# A helical minibinder against an Acidisoma histidine phosphatase

The target was a histidine phosphatase family protein from an unclassified Acidisoma, possibly a single domain of it. The site combined a largely hydrophobic helical surface (W106, L114, W117, A118, L119), flanking charges (R111, D115, R161), a loop spanning D173 to L181, and a polar region around R29, Y41 and G42.

Target sequence: MFRYRSGLYAAEIHLGEAGLSPFRVALVRHPAVSGGDGRCYGRMDLPLASLDFSTIVAELSAFRGARVWSSPLTRCRRLAEALTPHPILDDRLLELSFGDWEGVLWDDVPRADLDRWALDLYGFAAPGGETGASLIARVTAFWRDLGEGSHIVVSHGGPLRVLIALAEGRPVDLANSAPRLGSVTVFAR

The starting binder had 63 residues, forming two helices and a short C-terminal tail.

Starting sequence: DDEDEMMEKLFRILRKIRKMLMRKVEKRRRNGENDDKSKKLEKLLDEVREVFYKVLIEIYMEN

Folding the sequences together gives this model.
Amino acid sequence: MFRYRSGLYAAEIHLGEAGLSPFRVALVRHPAVSGGDGRCYGRMDLPLASLDFSTIVAELSAFRGARVWSSPLTRCRRLAEALTPHPILDDRLLELSFGDWEGVLWDDVPRADLDRWALDLYGFAAPGGETGASLIARVTAFWRDLGEGSHIVVSHGGPLRVLIALAEGRPVDLANSAPRLGSVTVFAR
Amino acid sequence: DDEDEMMEKLFRILRKIRKMLMRKVEKRRRNGENDDKSKKLEKLLDEVREVFYKVLIEIYMEN
Repeated sequence: MFRYRSGLYAAEIHLGEAGLSPFRVALVRHPAVSGGDGRCYGRMDLPLASLDFSTIVAELSAFRGARVWSSPLTRCRRLAEALTPHPILDDRLLELSFGDWEGVLWDDVPRADLDRWALDLYGFAAPGGETGASLIARVTAFWRDLGEGSHIVVSHGGPLRVLIALAEGRPVDLANSAPRLGSVTVFAR
Repeated sequence: DDEDEMMEKLFRILRKIRKMLMRKVEKRRRNGENDDKSKKLEKLLDEVREVFYKVLIEIYMEN
């Protein structure tokens, strides 16, 4: 599995070689939203700050004609619609549900909840929310269902932590940082 | 990148330190100890927990 980030690691991996692989995927994190500053938003359907996708679309030029998968949330779906007229919307690509924390400033999340979450990222669920284990299970199922060919997957920090680990053949670690907003991470096999 | 890797490592170190301090505080509480050392350990535990939460939030802030 070859990994590189567009713009920073272009020197040693030939894009044509990645394009000839029977399987390749571009993992894309949605760009910045409007109204989210400092808040937990999970499944809140916040709008994008900008609809100018020109940089991201240029980074994906080698994936023209690829099958496009997306979270149904607006911040992912709007980008996916700029890539193809009929993206495949898949609920398994939704962000972790943070339940009652959604809309709350991170600084205002109850400290007892944060302590429990930090000690068990996989088994804890915010009230009304989803466990990290549930996120891993549904995103792993999505990854297993990807067929051969070229794919673009537009999703969120939570699912991308899982997808990147799976693509790298590593155990999932929910304490790893997500890729940058608006970033493209490519794998080929 | 280096900053992301540092935050991930810091999270894991703080989790371990928090566990160690909690065990020591609980042992002293069970033994009925309420001397200056016990008070200092409880204050240190509170401070470590706050940094631990902030590191986790930083890892997730762009959510």

All structures and binding outcomes were computed rather than measured. Substitutions refer to the binder, and each candidate was built on, and compared with, the running best.

## The helices and the tail

The Y53→R/N63→S variant was predicted to bind better and became the running best. On helix 2, R53 preserved the tyrosine's packing against target R111 and L114 and added a salt bridge to target D115, despite the nearby positive charge of R111. In the tail, N63 had made no steady contact, whereas S63 formed backbone hydrogen bonds with target Y41 and G42 and touched F98. Either substitution could have supplied the gain.

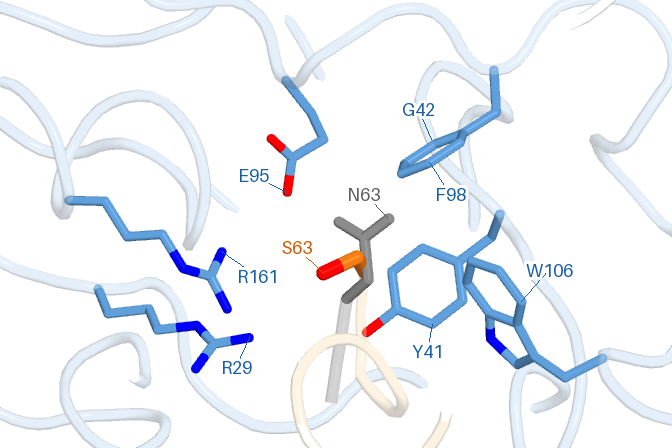
N63→S near target Y41, G42 and F98, with the old side chain gray, the new one orange and target residues blue. Dashes in these pictures mark polar contacts in a single prediction; the text counts only contacts that most of the models share.

With F11→Y/R49→F, predicted binding went down. On helix 1, the new hydroxyl of Y11 reached the backbone of target A118, but the phenylalanine's packing against target L121 disappeared. F49 lay against target D115, which R49 had only grazed. An aromatic ring is a poor partner for a carboxylate, which may have contributed.

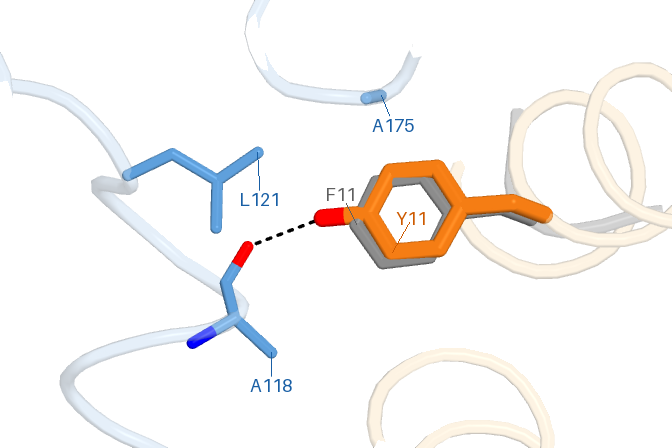
F11→Y near target A118, L121 and A175.

Should the binder carry E8→D/L56→M, its affinity was expected to fall sharply. The shorter D8 kept its hydrogen bonds to target S177 but no longer packed against it. M56 stayed on target W117, exchanging A118 for L121. Binder R12 also lost its bonds to target D173 and N176, although R15 took up D173, suggesting that helix 1 had shifted.

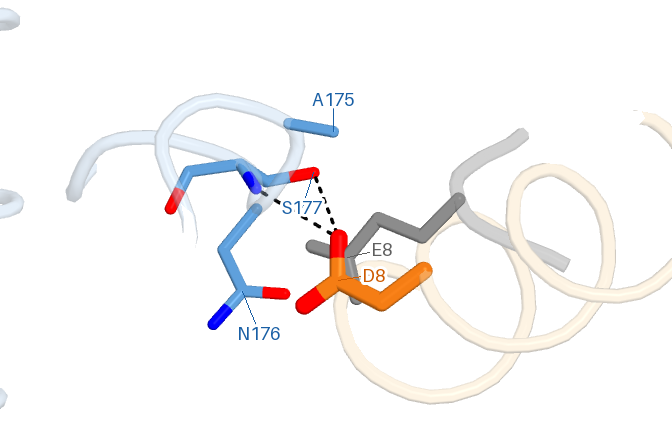
E8→D near target A175, N176 and S177.

Following R12→Y/I59→V, the modelled complex was less stable. Y12 hydrogen-bonded to target D173 and packed against A175, but gave up the arginine's salt bridge to D173 and hydrogen bond to N176. V59 retained the backbone bond to target R161, so the lost charge pair was the more visible explanation.

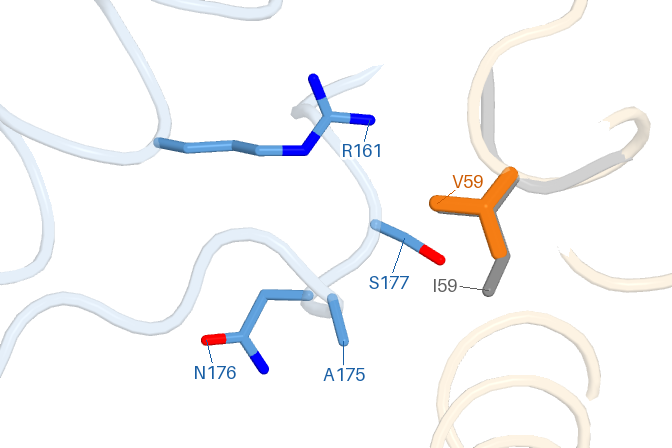
I59→V near target R161, A175, N176 and S177.

## The helical surface around target D115 and W117

Carrying R18→Y/R53→S, the computed complex appeared less stable than the running best. Y18 rested on target L119 as the arginine had. S53 still hydrogen-bonded to target D115 but lost the salt bridge and the packing against R111 and L114. Binder R49 took over the salt bridge, apparently without making up for the smaller side chain.

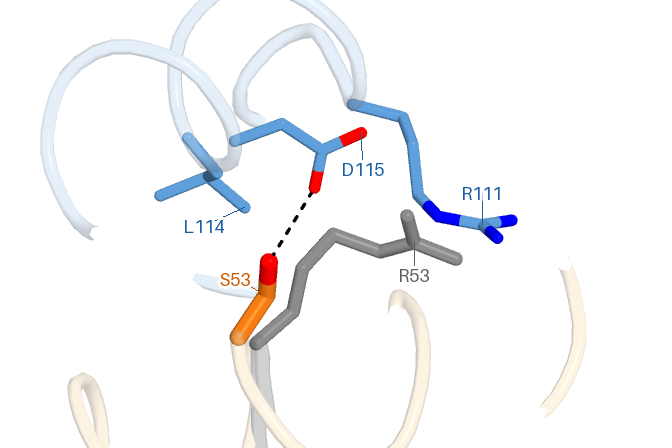
R53→S near target R111, L114 and D115.

The R53→Y/Y60→F variant was predicted to bind far worse. Y53 offered target D115 a hydrogen bond in place of a salt bridge. Y60 had packed against target W106, W117 and R161 while hydrogen-bonding to the backbone of L174. F60, lacking the hydroxyl, lost that bond and the W106 contact. The tail's backbone bonds from S63 to target Y41 and G42 also vanished.

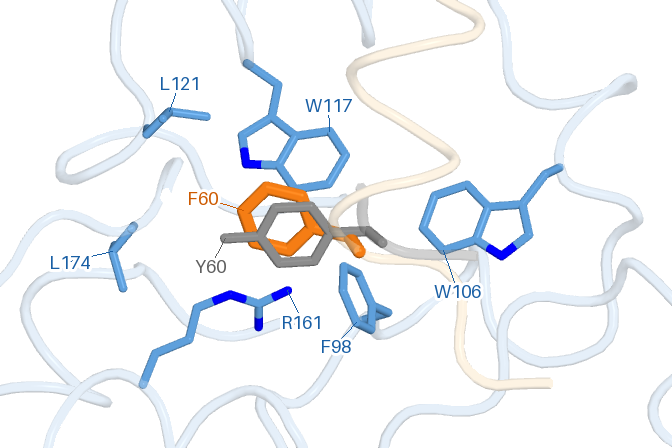
Y60→F near target W106, W117, R161 and L174.

With F52→M/I59→L, predicted binding went up, and both substitutions were carried forward. L59 kept the backbone bond to target R161 and added packing against S177, while M52 only brushed target A118, where the phenylalanine had packed. Binder R18 gained a bond to the backbone of target A118, and M22 reached target L119. The flexible methionine may have let the helices settle differently, though its effect was not isolated.

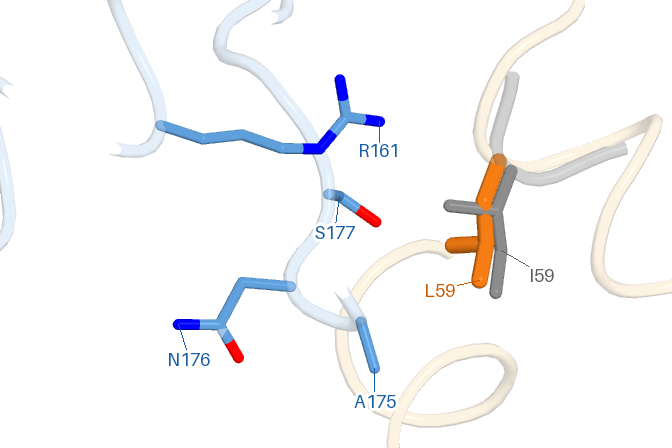
I59→L near target R161, A175, N176 and S177.

Should the binder carry Y60→Q/S63→N, a steep fall in affinity was expected. Q60 still touched target W106 and W117 but lost R161 and the bond to L174. S63 had been hydrogen-bonded to target H30, Y41, G42, R75 and H156, whereas N63 merely skimmed target L181. Both the end of helix 2 and the tail thus seemed to lose their footing.

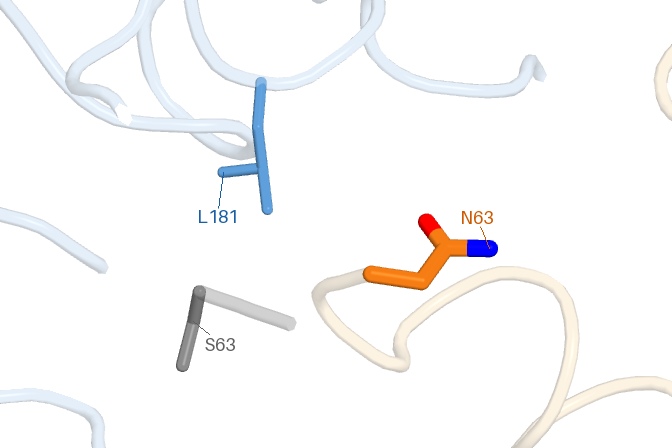
S63→N near target L181, with the old binder laid onto the new pose.

## The target loop from D173 to S177

Following R12→K/M22→L, the modelled complex was about equally stable, and the running best was retained. K12 reproduced the arginine's salt bridge to target D173 and hydrogen bond to N176, suggesting that either positive side chain could serve. L22 lost the methionine's contact with target L119 at little apparent cost.

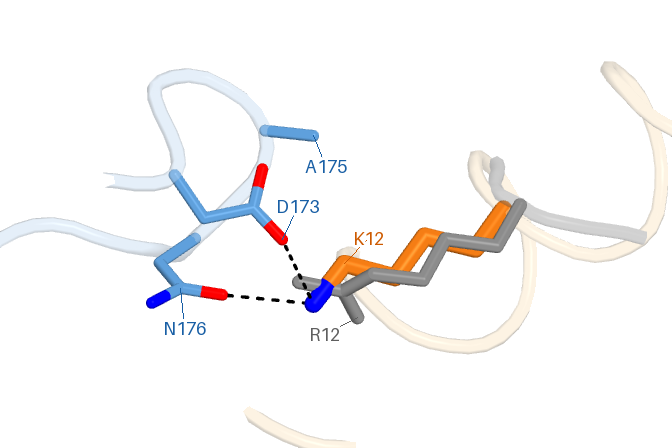
R12→K near target D173, A175 and N176.

Carrying E8→L/R49→P, the computed complex appeared much less stable than the running best. E8 had packed against target N176 and hydrogen-bonded to both the backbone and side chain of S177. The nonpolar L8 touched only target A175. P49 largely withdrew from target D115, and proline, having no backbone NH, may also have distorted helix 2.

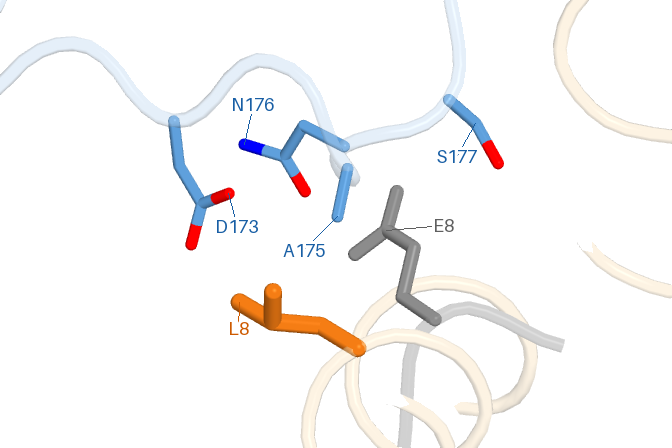
E8→L near target D173, A175, N176 and S177.

The L59→H/E62→D variant was predicted to bind worse. H59 added hydrogen bonds to target A175 and S177, but binder D4 lost contact with S177 and E8 lost its bond to that residue's backbone. The shorter D62 no longer hydrogen-bonded to target Y41. The histidine's new bonds may simply have displaced existing ones.

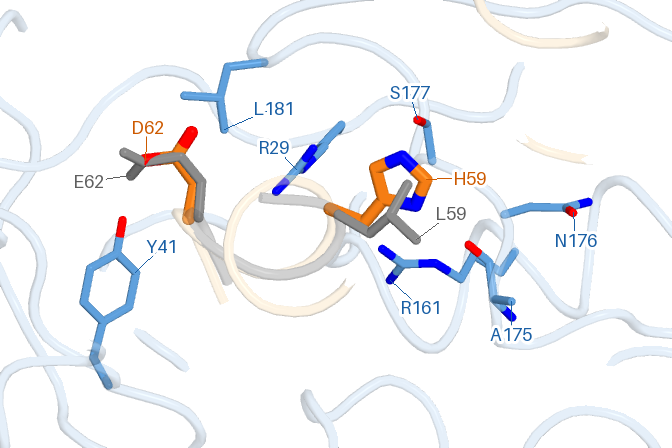
L59→H/E62→D near target R29, Y41, A175 and S177.

With R12→Y/I57→Q, predicted binding went down steeply. Y12 again forfeited the salt bridge to target D173 and the bond to N176. Q57 kept the isoleucine's packing against target W106 and L114 and gained a bond to the W106 backbone. Placing an amide against these hydrophobic side chains may have compounded the loss at position 12.

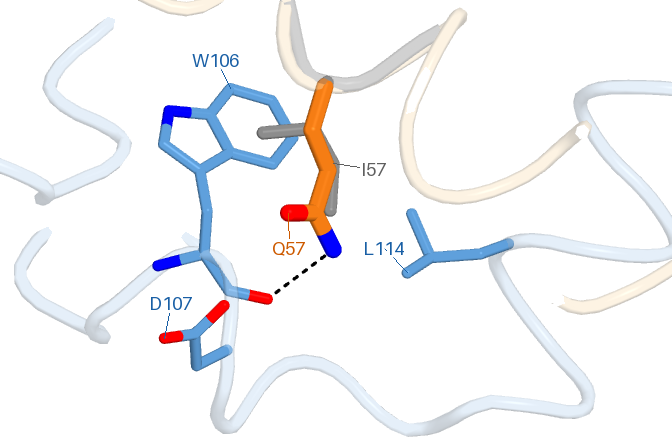
I57→Q near target W106, D107 and L114.

## The two sides of helix 1's contact surface

Should the binder carry R18→A/K19→R, its affinity was expected to rise, and this candidate became the running best. A18 gave up the arginine's contacts with target A118 and L119. R19, however, packed against L119 and hydrogen-bonded to its backbone, where K19 had made no steady contact. Binder R15 also reached L119, and R49 formed a salt bridge with target D115. Removing the bulk at position 18 may have made room for its neighbours.

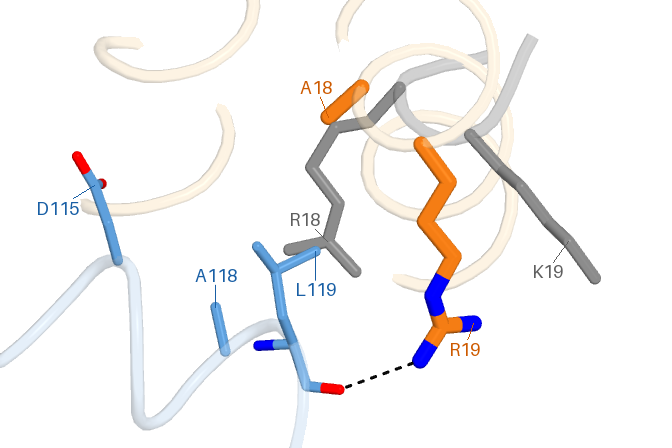
R18→A/K19→R near target D115, A118 and L119.

Following E8→K/E62→I, the modelled complex was less stable. K8 formed a salt bridge with target D173 and a hydrogen bond to N176, but abandoned S177, while binder R12 lost its own bond to N176. In the tail, I62 kept none of the glutamate's contacts with target R29, Y41 and L181. The new charge pair apparently did not offset these losses.

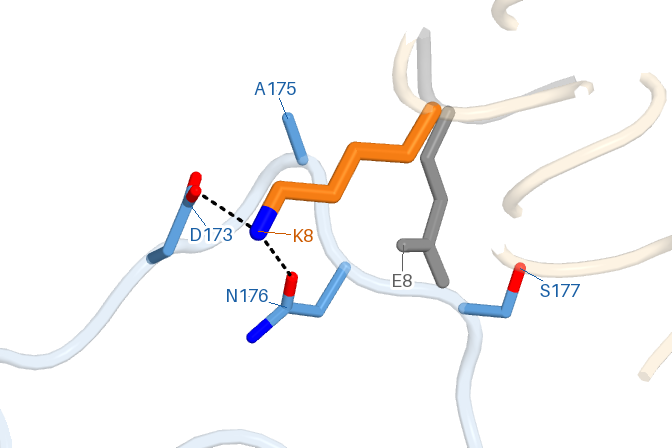
E8→K near target D173, A175, N176 and S177.

## The end of helix 2 and the tail

Carrying I57→W/Y60→F, the computed complex appeared less stable than the running best. The larger W57 packed against target W106, as isoleucine had, without finding another partner. F60 gained target L121 but again lost W106 and the bond to L174, consistent with a role for the tyrosine hydroxyl.

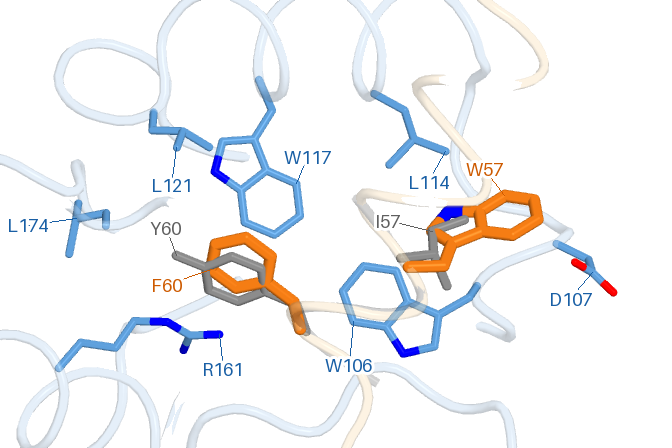
I57→W/Y60→F near target W106, W117, L121 and L174.

The Y60→L/E62→G variant was predicted to bind worse. Of the tyrosine's partners, L60 retained only target W117. G62 hardly touched the target, losing the glutamate's bonds to R29 and Y41, and binder L59 lost its backbone bond to target R161. Smaller side chains probably left this region underfilled.

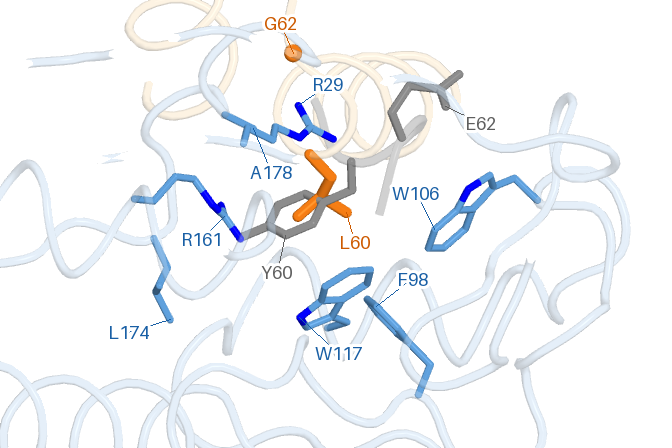
Y60→L/E62→G near target R29, W106, W117 and R161.

With R53→Y/S63→N, predicted binding went down. These reversions to the starting residues replaced the salt bridge from position 53 to target D115 with a hydrogen bond, and reduced the serine's bonds to target Y41 and G42 to packing against Y41. The result supported the original pair of substitutions without separating their contributions.

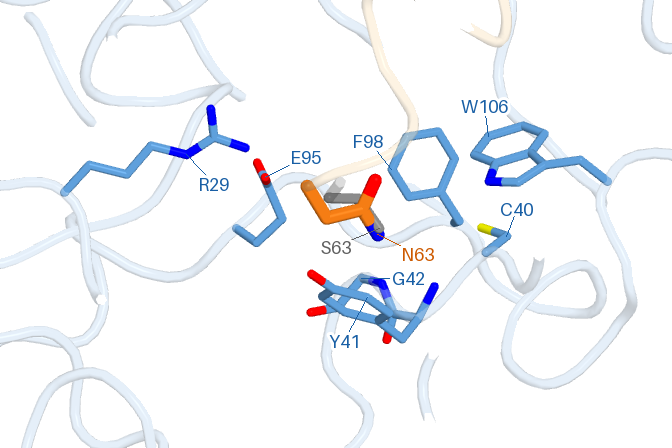
S63→N near target Y41, G42, E95 and F98.

## The complete interface

The best design overall carried R18→A/K19→R/F52→M/Y53→R/I59→L/N63→S. It was predicted to bind far better than the starting binder, and its interface was modelled with confidence.

Final sequence: DDEDEMMEKLFRILRKIARMLMRKVEKRRRNGENDDKSKKLEKLLDEVREVMRKVLIELYMES

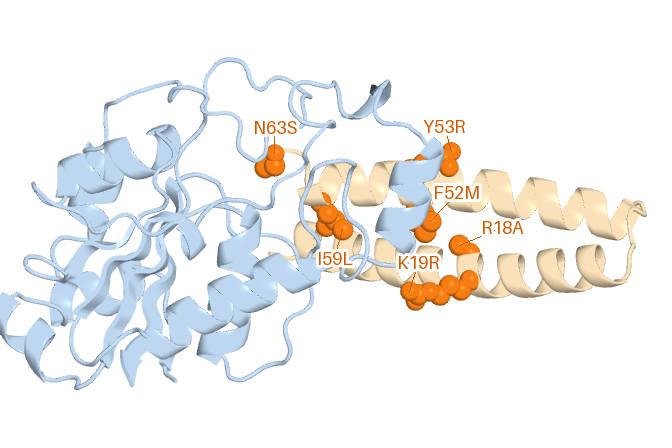
The whole final complex, with the target pale blue, the binder pale orange and side chains that differ from the start as orange spheres.

Because substitutions came in pairs, preferences at single positions remained inferences. On helix 1, the predictions favored glutamate at 8 for hydrogen bonding to target S177, phenylalanine at 11 against target A118 and A175, and arginine or lysine at 12 opposite target D173. Alanine at 18 with arginine at 19 suited the surface around target L119.

On helix 2, they favored arginine at 49 and 53 beside target D115, and moderately sized hydrophobic residues at 52, 56, 57 and 59, with L56 and I57 covering target W117 and W106. Position 60 called for tyrosine, whose ring packed against both tryptophans while its hydroxyl could reach the target L174 backbone. In the tail, glutamate at 62 and a small serine at 63 suited target R29, Y41 and G42.

The predictions argued against replacing E8, R53, Y60 or E62, removing the positive charge at 12, or putting proline in helix 2. A new hydrogen bond or salt bridge was no assurance of better predicted binding when established contacts were lost with it.